The starting design was a 122-residue nanobody (VHH) modelled against protein translation factor SUI1 homolog from the TACK group. It sat across two helical stretches of the target and their adjoining loops, touching them with all three CDRs. All effects on binding described here were estimated from computed structures, and none has been tested by experiment.

Target sequence: MSGELSSICGGLPPELCEQLAREQQIIKIKLEKRRYGREVTIIEGLDEREVNLKKLASELKSRLATGGTYKNGRIELQGDHRHRVKEILVEMGFPEENIIIVE

Starting nanobody: EVQLVESGGRLVRTGGSLRLSCAASGRTTSVYTMGWFRQAPGKEREVVAAINEFVGSTWHADFVKGRFTISRDNAKNTVYLQMNSLKPEDTAVYYCAASGSSDFDERNFIYWGQGTQVTVSS

Modelled complex:
Amino acid sequence: MSGELSSICGGLPPELCEQLAREQQIIKIKLEKRRYGREVTIIEGLDEREVNLKKLASELKSRLATGGTYKNGRIELQGDHRHRVKEILVEMGFPEENIIIVE
Amino acid sequence: EVQLVESGGRLVRTGGSLRLSCAASGRTTSVYTMGWFRQAPGKEREVVAAINEFVGSTWHADFVKGRFTISRDNAKNTVYLQMNSLKPEDTAVYYCAASGSSDFDERNFIYWGQGTQVTVSS
């Protein structure tokens, strides 16, 4: 049983747990430190074929009143907005159980 | 404000196909859900299909299952309703509508197009 997946799958056999995680399309929200103490919220795991990444980034920037960019299935937002981003993604229809904040 | 413009409604024969289009303009970033509704004479308006504008998930009413498909062109800000195997009971005015909520509750659709007439003949 992989430690990084145990919180999602409980006691399932490892091979089944890994398959389930891939099928769930987990979204990760993490913080990255930049020069001069600036912080950037990173959203990963978005499937560009299914998700309207441009519209999502625009709405997030508007709701958070912050700057940001998107590329390669990632959205970057200025500041630490990890928890607020999770709330907004749930409001937009993303399943809460598929969203993980990386502390 | 969001403006919605439908197109594509016309007369078709039973068993035929038709694609409706809905172009959205204005403050579309605040639109979370787009939907197609229809209203036949003497009947209440009913939801036909809906699509989440961020996630891309779709919902279709049971009475159109397997025959109608909602889809979206993200680049054009346009939503489509592909209608196949049409029946006379599909005759109605079809409306495009938009909601600022991610659920598909009919009561949350507050922006509406003018409607396009679809008539299915025997």

Residues are numbered sequentially along each chain, not by an antibody scheme. In CDR1, Tyr32 hydrogen-bonded to target Glu59 and Arg63, while the backbones of Thr28 and Val31 bonded to target Lys55. In CDR2, Phe54 lay against target Lys55, Leu56, Glu59 and Met92, and Val55 against target Gly93 and Phe94. Binder Asn52 and Ser102 bonded to the target backbone at Met92 and Glu91, respectively.

## Variant 1: Y32D

Computed binding went down sharply with Y32D in CDR1. Besides its hydrogen bonds, the tyrosine had rested on target Glu59, Glu91 and Met92, whereas the aspartate variant could not be placed reliably. A short, negative side chain was probably ill suited to a site flanked by glutamates.

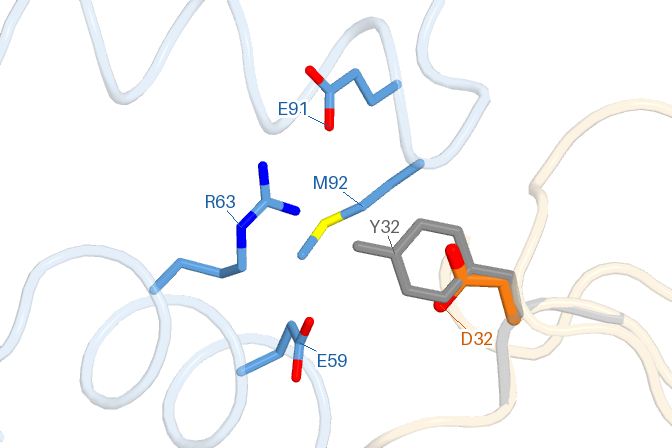
Y32D laid onto the earlier pose, with the old side chain gray, the new one orange, and target Glu59, Arg63, Glu91 and Met92 blue. Here and below, any dashes link polar atoms that lie close in one sampled model; the text goes by what most predictions agree on, which may be fewer bonds.

## Variant 2: F54Y

F54Y in CDR2 sent computed binding up by a large margin, and this variant became the incumbent. The ring stayed on target Lys55, Leu56 and Met92 and reached Phe94, giving up contact with Glu59 and a backbone hydrogen bond to target Asn52.

Nearby, binder Thr29 gained a hydrogen bond to target Glu59, binder Glu53 exchanged packing on target Lys55 for a salt bridge, and the backbone of framework Asn74 bonded to target Asn52. Binder Thr28 and Val31 lost their bonds to that lysine. The benefit may therefore have come from a resettling of the interface around a retained aromatic ring.

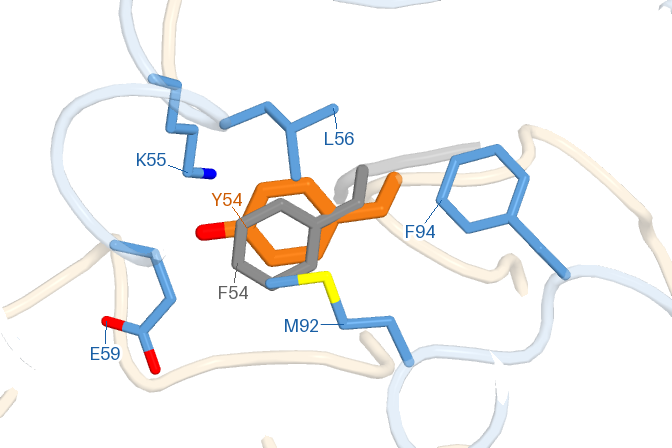
F54Y with target Lys55, Leu56, Glu59, Met92 and Phe94.

## Variant 3: V55T

With V55T in CDR2, computed binding went down. Threonine met target Gly93 and Phe94 as valine had, but its hydroxyl presumably suited this nonpolar patch less well than a methyl group. The backbone bonds lost with F54Y returned, while binder Thr29 and Tyr32 lost their bonds to target Glu59, and binder Asn74 its bond to target Asn52.

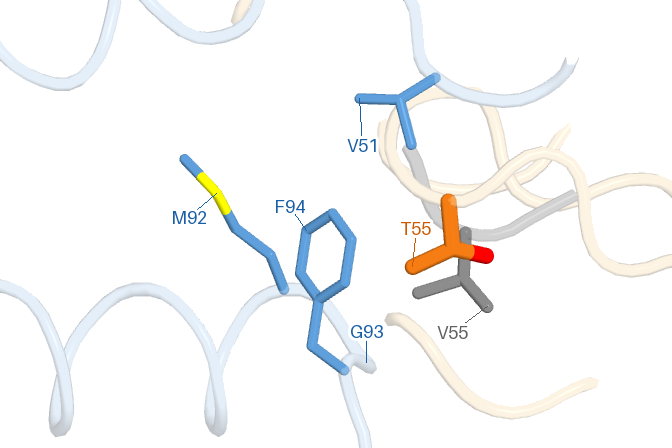
V55T with target Val51, Met92, Gly93 and Phe94.

## Variant 4: N52H

The CDR2 mutation N52H drove computed binding far down. Asparagine had bonded to the backbone of target Met92, and with histidine no dependable binding mode emerged. A rigid ring may have been hard to accommodate so near the target's main chain.

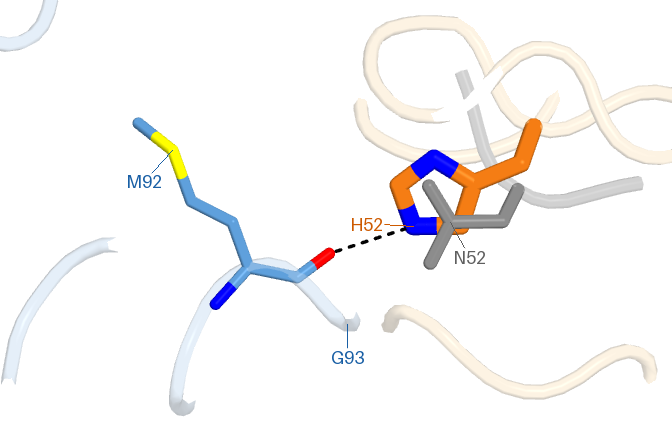
N52H beside target Met92 and Gly93.

## Variant 5: N52F

Computed binding also went down steeply with N52F. Phenylalanine could not reproduce the bond to target Met92, and the nanobody's placement became uncertain. As with histidine, the bulk of the ring was a plausible cause.

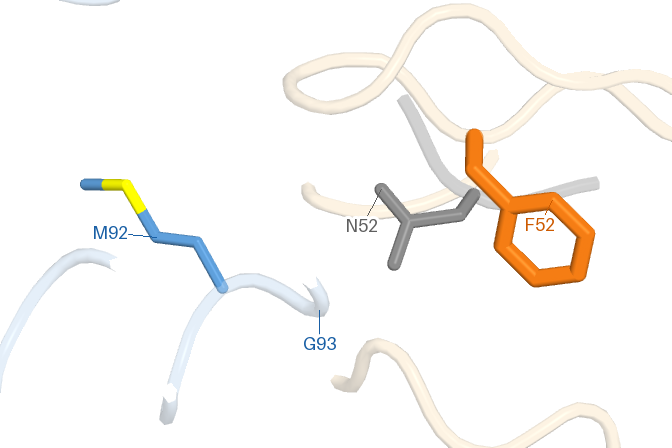
N52F beside target Met92 and Gly93.

## Variant 6: Y32F

Y32F brought computed binding down heavily. The mutation removed only the hydroxyl, yet the complex could no longer be modelled with confidence. This suggested that a ring able to cover target Glu91 and Met92 was insufficient without the hydrogen bonds to Glu59 and Arg63.

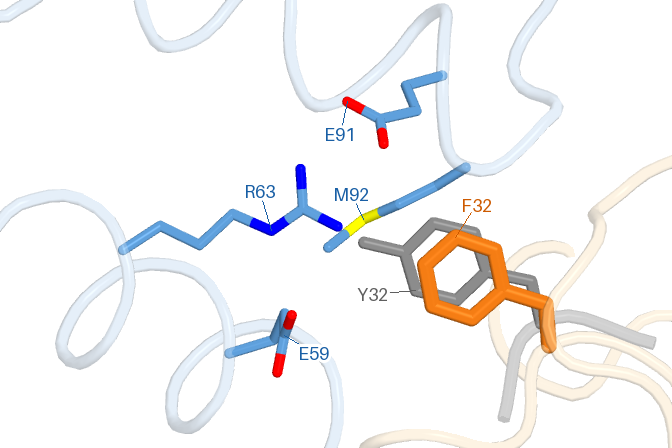
Y32F with target Glu59, Arg63, Glu91 and Met92.

## Variant 7: Y32H

With Y32H, computed binding again went far down, and no trustworthy pose remained. Histidine is aromatic and can form hydrogen bonds, but it probably lacked the reach to engage target Glu59 and Arg63 as tyrosine had.

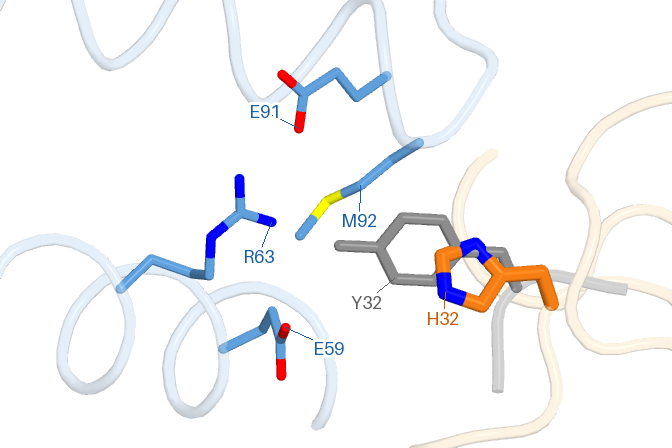
Y32H with target Glu59, Arg63, Glu91 and Met92.

## Variant 8: N52K

N52K left computed binding about level and was not kept. Lysine lost the backbone bond and only grazed target Met92 and Gly93, while binder Tyr32 regained packing on target Glu59. The asparagine's bond thus appeared dispensable. A flexible chain could perhaps bend away where the two rings could not.

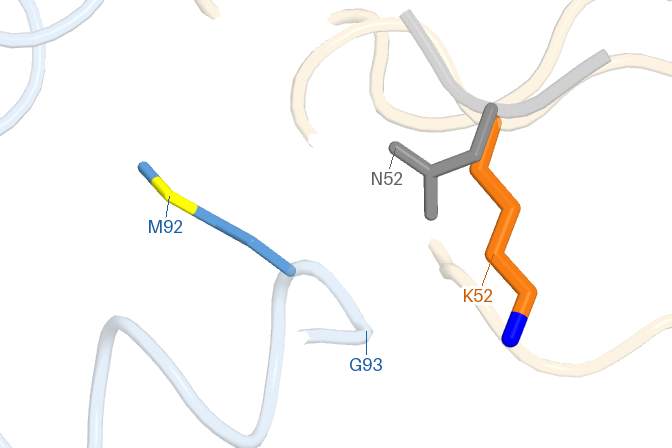
N52K beside target Met92 and Gly93.

## Variant 9: T29H

Computed binding went up with T29H in CDR1, which joined F54Y in the incumbent. Threonine had touched target Lys55 and hydrogen-bonded to Glu59. Histidine kept that bond and lay instead against target Ser58 and Glu59, and binder Tyr32 also settled onto the glutamate. The polar ring seemed to cover more of the helix without sacrificing the hydrogen bond.

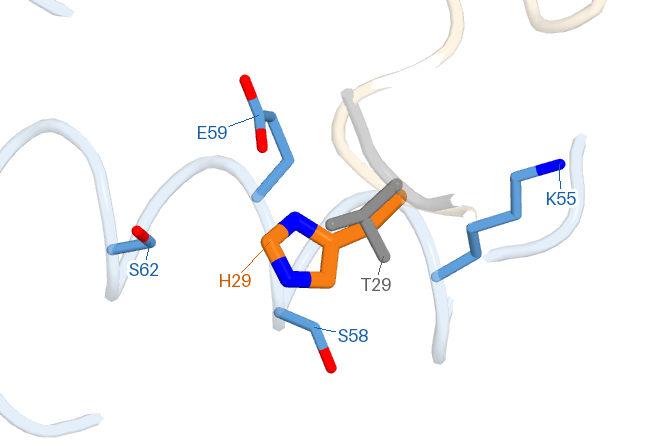
T29H with target Lys55, Ser58, Glu59 and Ser62.

## Variant 10: E53M and G100R

Together, E53M in CDR2 and G100R in CDR3 left computed binding essentially unchanged, so the incumbent stood. The salt bridge to target Lys55 gave way to a glancing methionine contact, and binder His29 gained packing on that lysine. Arg100 found no lasting partner on the target. Either the salt bridge mattered little or its loss was offset, and the paired mutations could not distinguish the two.

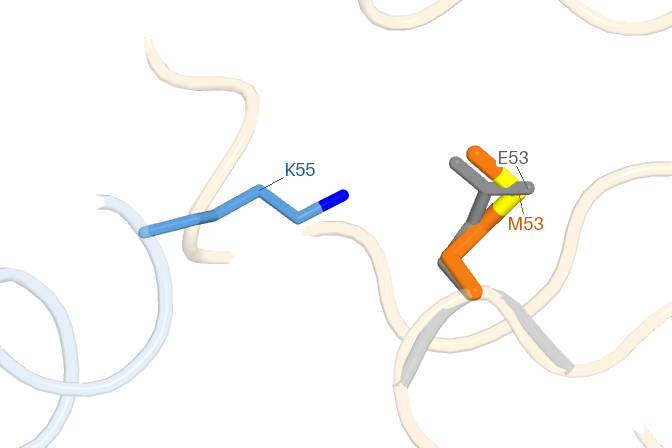
E53M beside target Lys55.

## Variant 11: S102R

S102R in CDR3 pushed computed binding far down. Serine had bonded to the backbone of target Glu91 and nestled against Met92, but the arginine variant had no well-defined placement. Despite the nearby negative charge, this close approach probably left too little room for a long side chain.

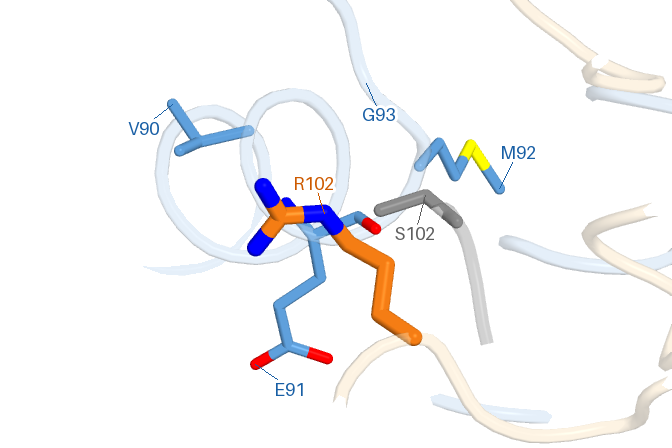
S102R laid onto the earlier pose, with target Val90, Glu91, Met92 and Gly93.

## Variant 12: Y54E

Computed binding went down greatly with Y54E. Tyrosine had covered target Lys55, Leu56, Met92 and Phe94, and glutamate yielded no credible complex. Exchanging a broad ring for a charge on this largely hydrophobic surface was likely costly.

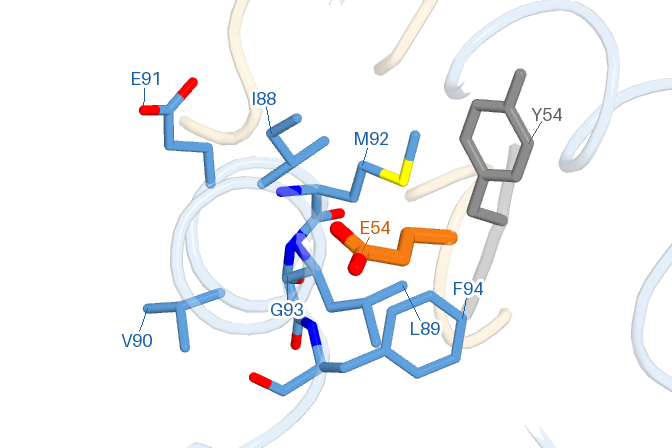
Y54E laid onto the earlier pose, with target residues Ile88 through Phe94.

## Variant 13: Y54H

Y54H likewise took computed binding far down, leaving the pose unresolved. Aromatic character alone was apparently not enough, as the smaller, more polar histidine may have covered target Leu56, Met92 and Phe94 poorly.

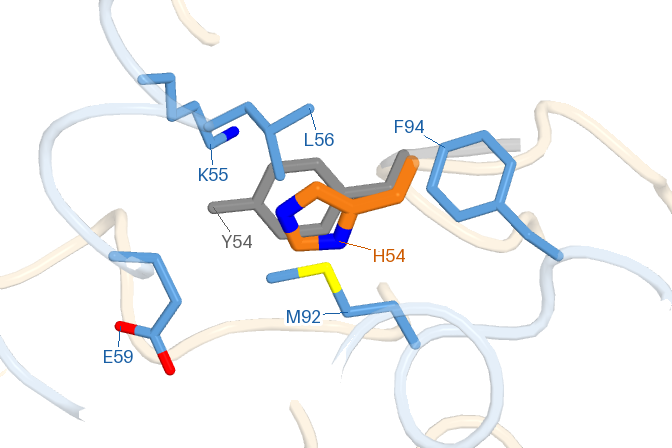
Y54H with target Lys55, Leu56, Glu59, Met92 and Phe94.

## Variant 14: Y32Q

Under Y32Q, computed binding went down sharply, and the model gave no reliable arrangement. Glutamine offered hydrogen-bonding groups but no ring to rest on target Glu59, Glu91 and Met92. Taken with the earlier substitutions, this implied that the site needed both the ring and the hydroxyl at its tip.

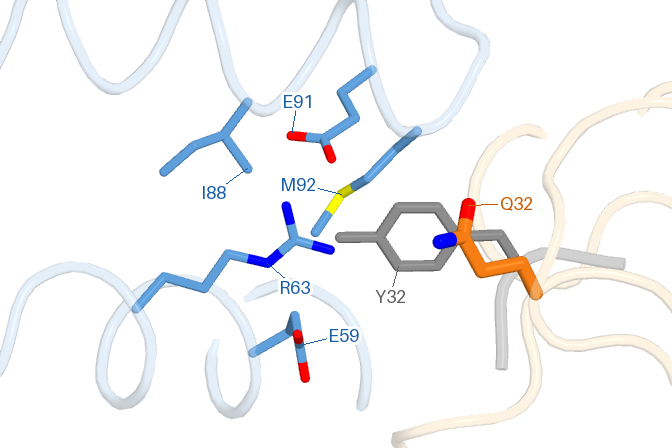
Y32Q with target Glu59, Arg63, Ile88, Glu91 and Met92.

## Variant 15: S30D

S30D in CDR1 sent computed binding steeply down. Serine had only brushed target Glu59, yet with aspartate the nanobody could not be positioned confidently. Repulsion from the glutamate or a disturbed loop conformation could have been responsible.

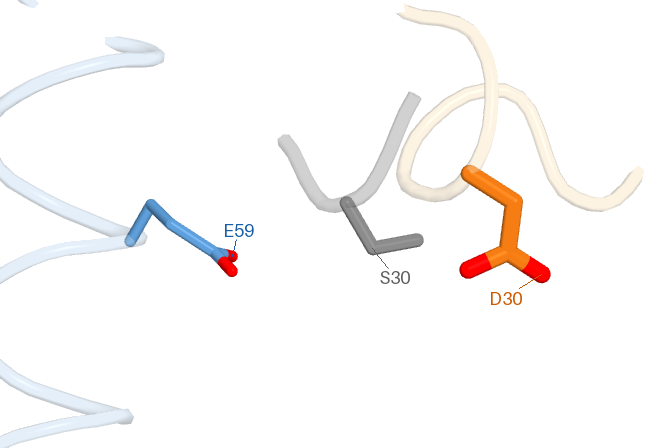
S30D beside target Glu59.

## Variant 16: S30P

Computed binding went far down with S30P as well. Proline made no consistent target contact. Binder His29 lost its packing on target Ser58, and binder Tyr32 lost both its bond to and its packing on target Glu59, although binder Tyr54 now touched that glutamate. Since an uncharged replacement also did harm, Ser30 probably helped the loop present its neighbours to the helix.

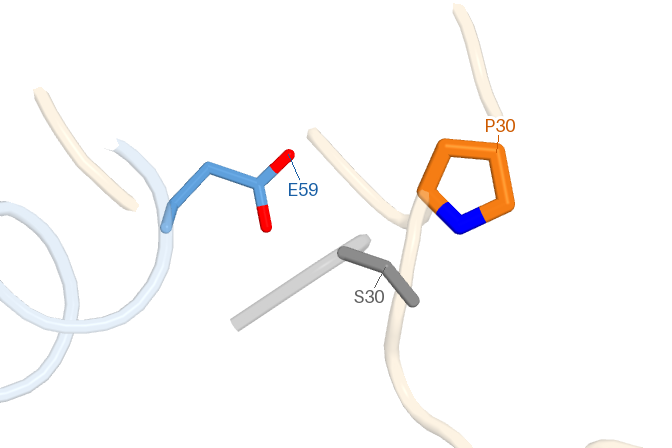
S30P beside target Glu59.

## Variant 17: S57N and G100R

With S57N in CDR2 and G100R in CDR3, computed binding went up, and both were carried forward. Neither position held a steady contact with the target before or after, and the one gain was packing of binder His29 on target Lys55. That contact had also appeared in variant 10 without benefit, so the contacts did not explain the result. Neither mutation was tested alone, and the credit belonged to the pair.

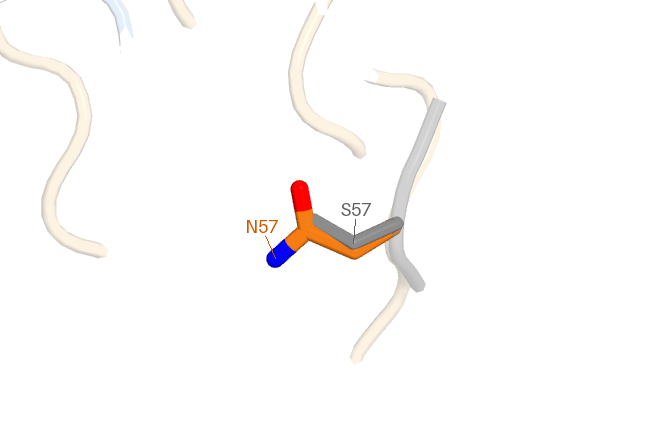
S57N, with no target residue close enough to be drawn.

## The resulting design and the target's preferences

The best design carried T29H, F54Y, S57N and G100R. Its computed binding was far above that of the starting nanobody, and its interface was predicted with confidence.

Final nanobody: EVQLVESGGRLVRTGGSLRLSCAASGRTHSVYTMGWFRQAPGKEREVVAAINEYVGNTWHADFVKGRFTISRDNAKNTVYLQMNSLKPEDTAVYYCAASRSSDFDERNFIYWGQGTQVTVSS

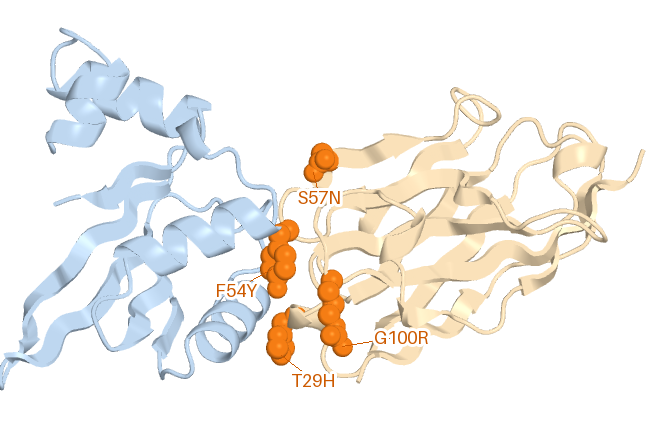
The final complex, with the target pale blue, the binder pale orange and the side chains that differ from the start as orange spheres.

The predictions favored an interface built on two binder tyrosines. Tyr32 combined ring packing with hydrogen bonds to target Glu59 and Arg63, and tolerated none of the replacements tried. Tyr54 covered the hydrophobic patch of target Leu56, Met92 and Phe94, and in the final model also bonded to the backbone of target Lys55. Phenylalanine, histidine and glutamate all fared much worse there.

Around these anchors, the models preferred histidine to threonine at binder position 29, nonpolar valine to threonine at 55, and small serines at 30 and 102. Framework Arg72 and Asn74 added bonds to the target backbone at Glu50 and Asn52, though neither was varied. Binder position 52 accepted asparagine or flexible lysine, and Asn57 with Arg100 helped without steady target contact. The predictions argued against rings at binder position 52, arginine at 102, proline at 30, and acidic side chains at 30, 32 or 54.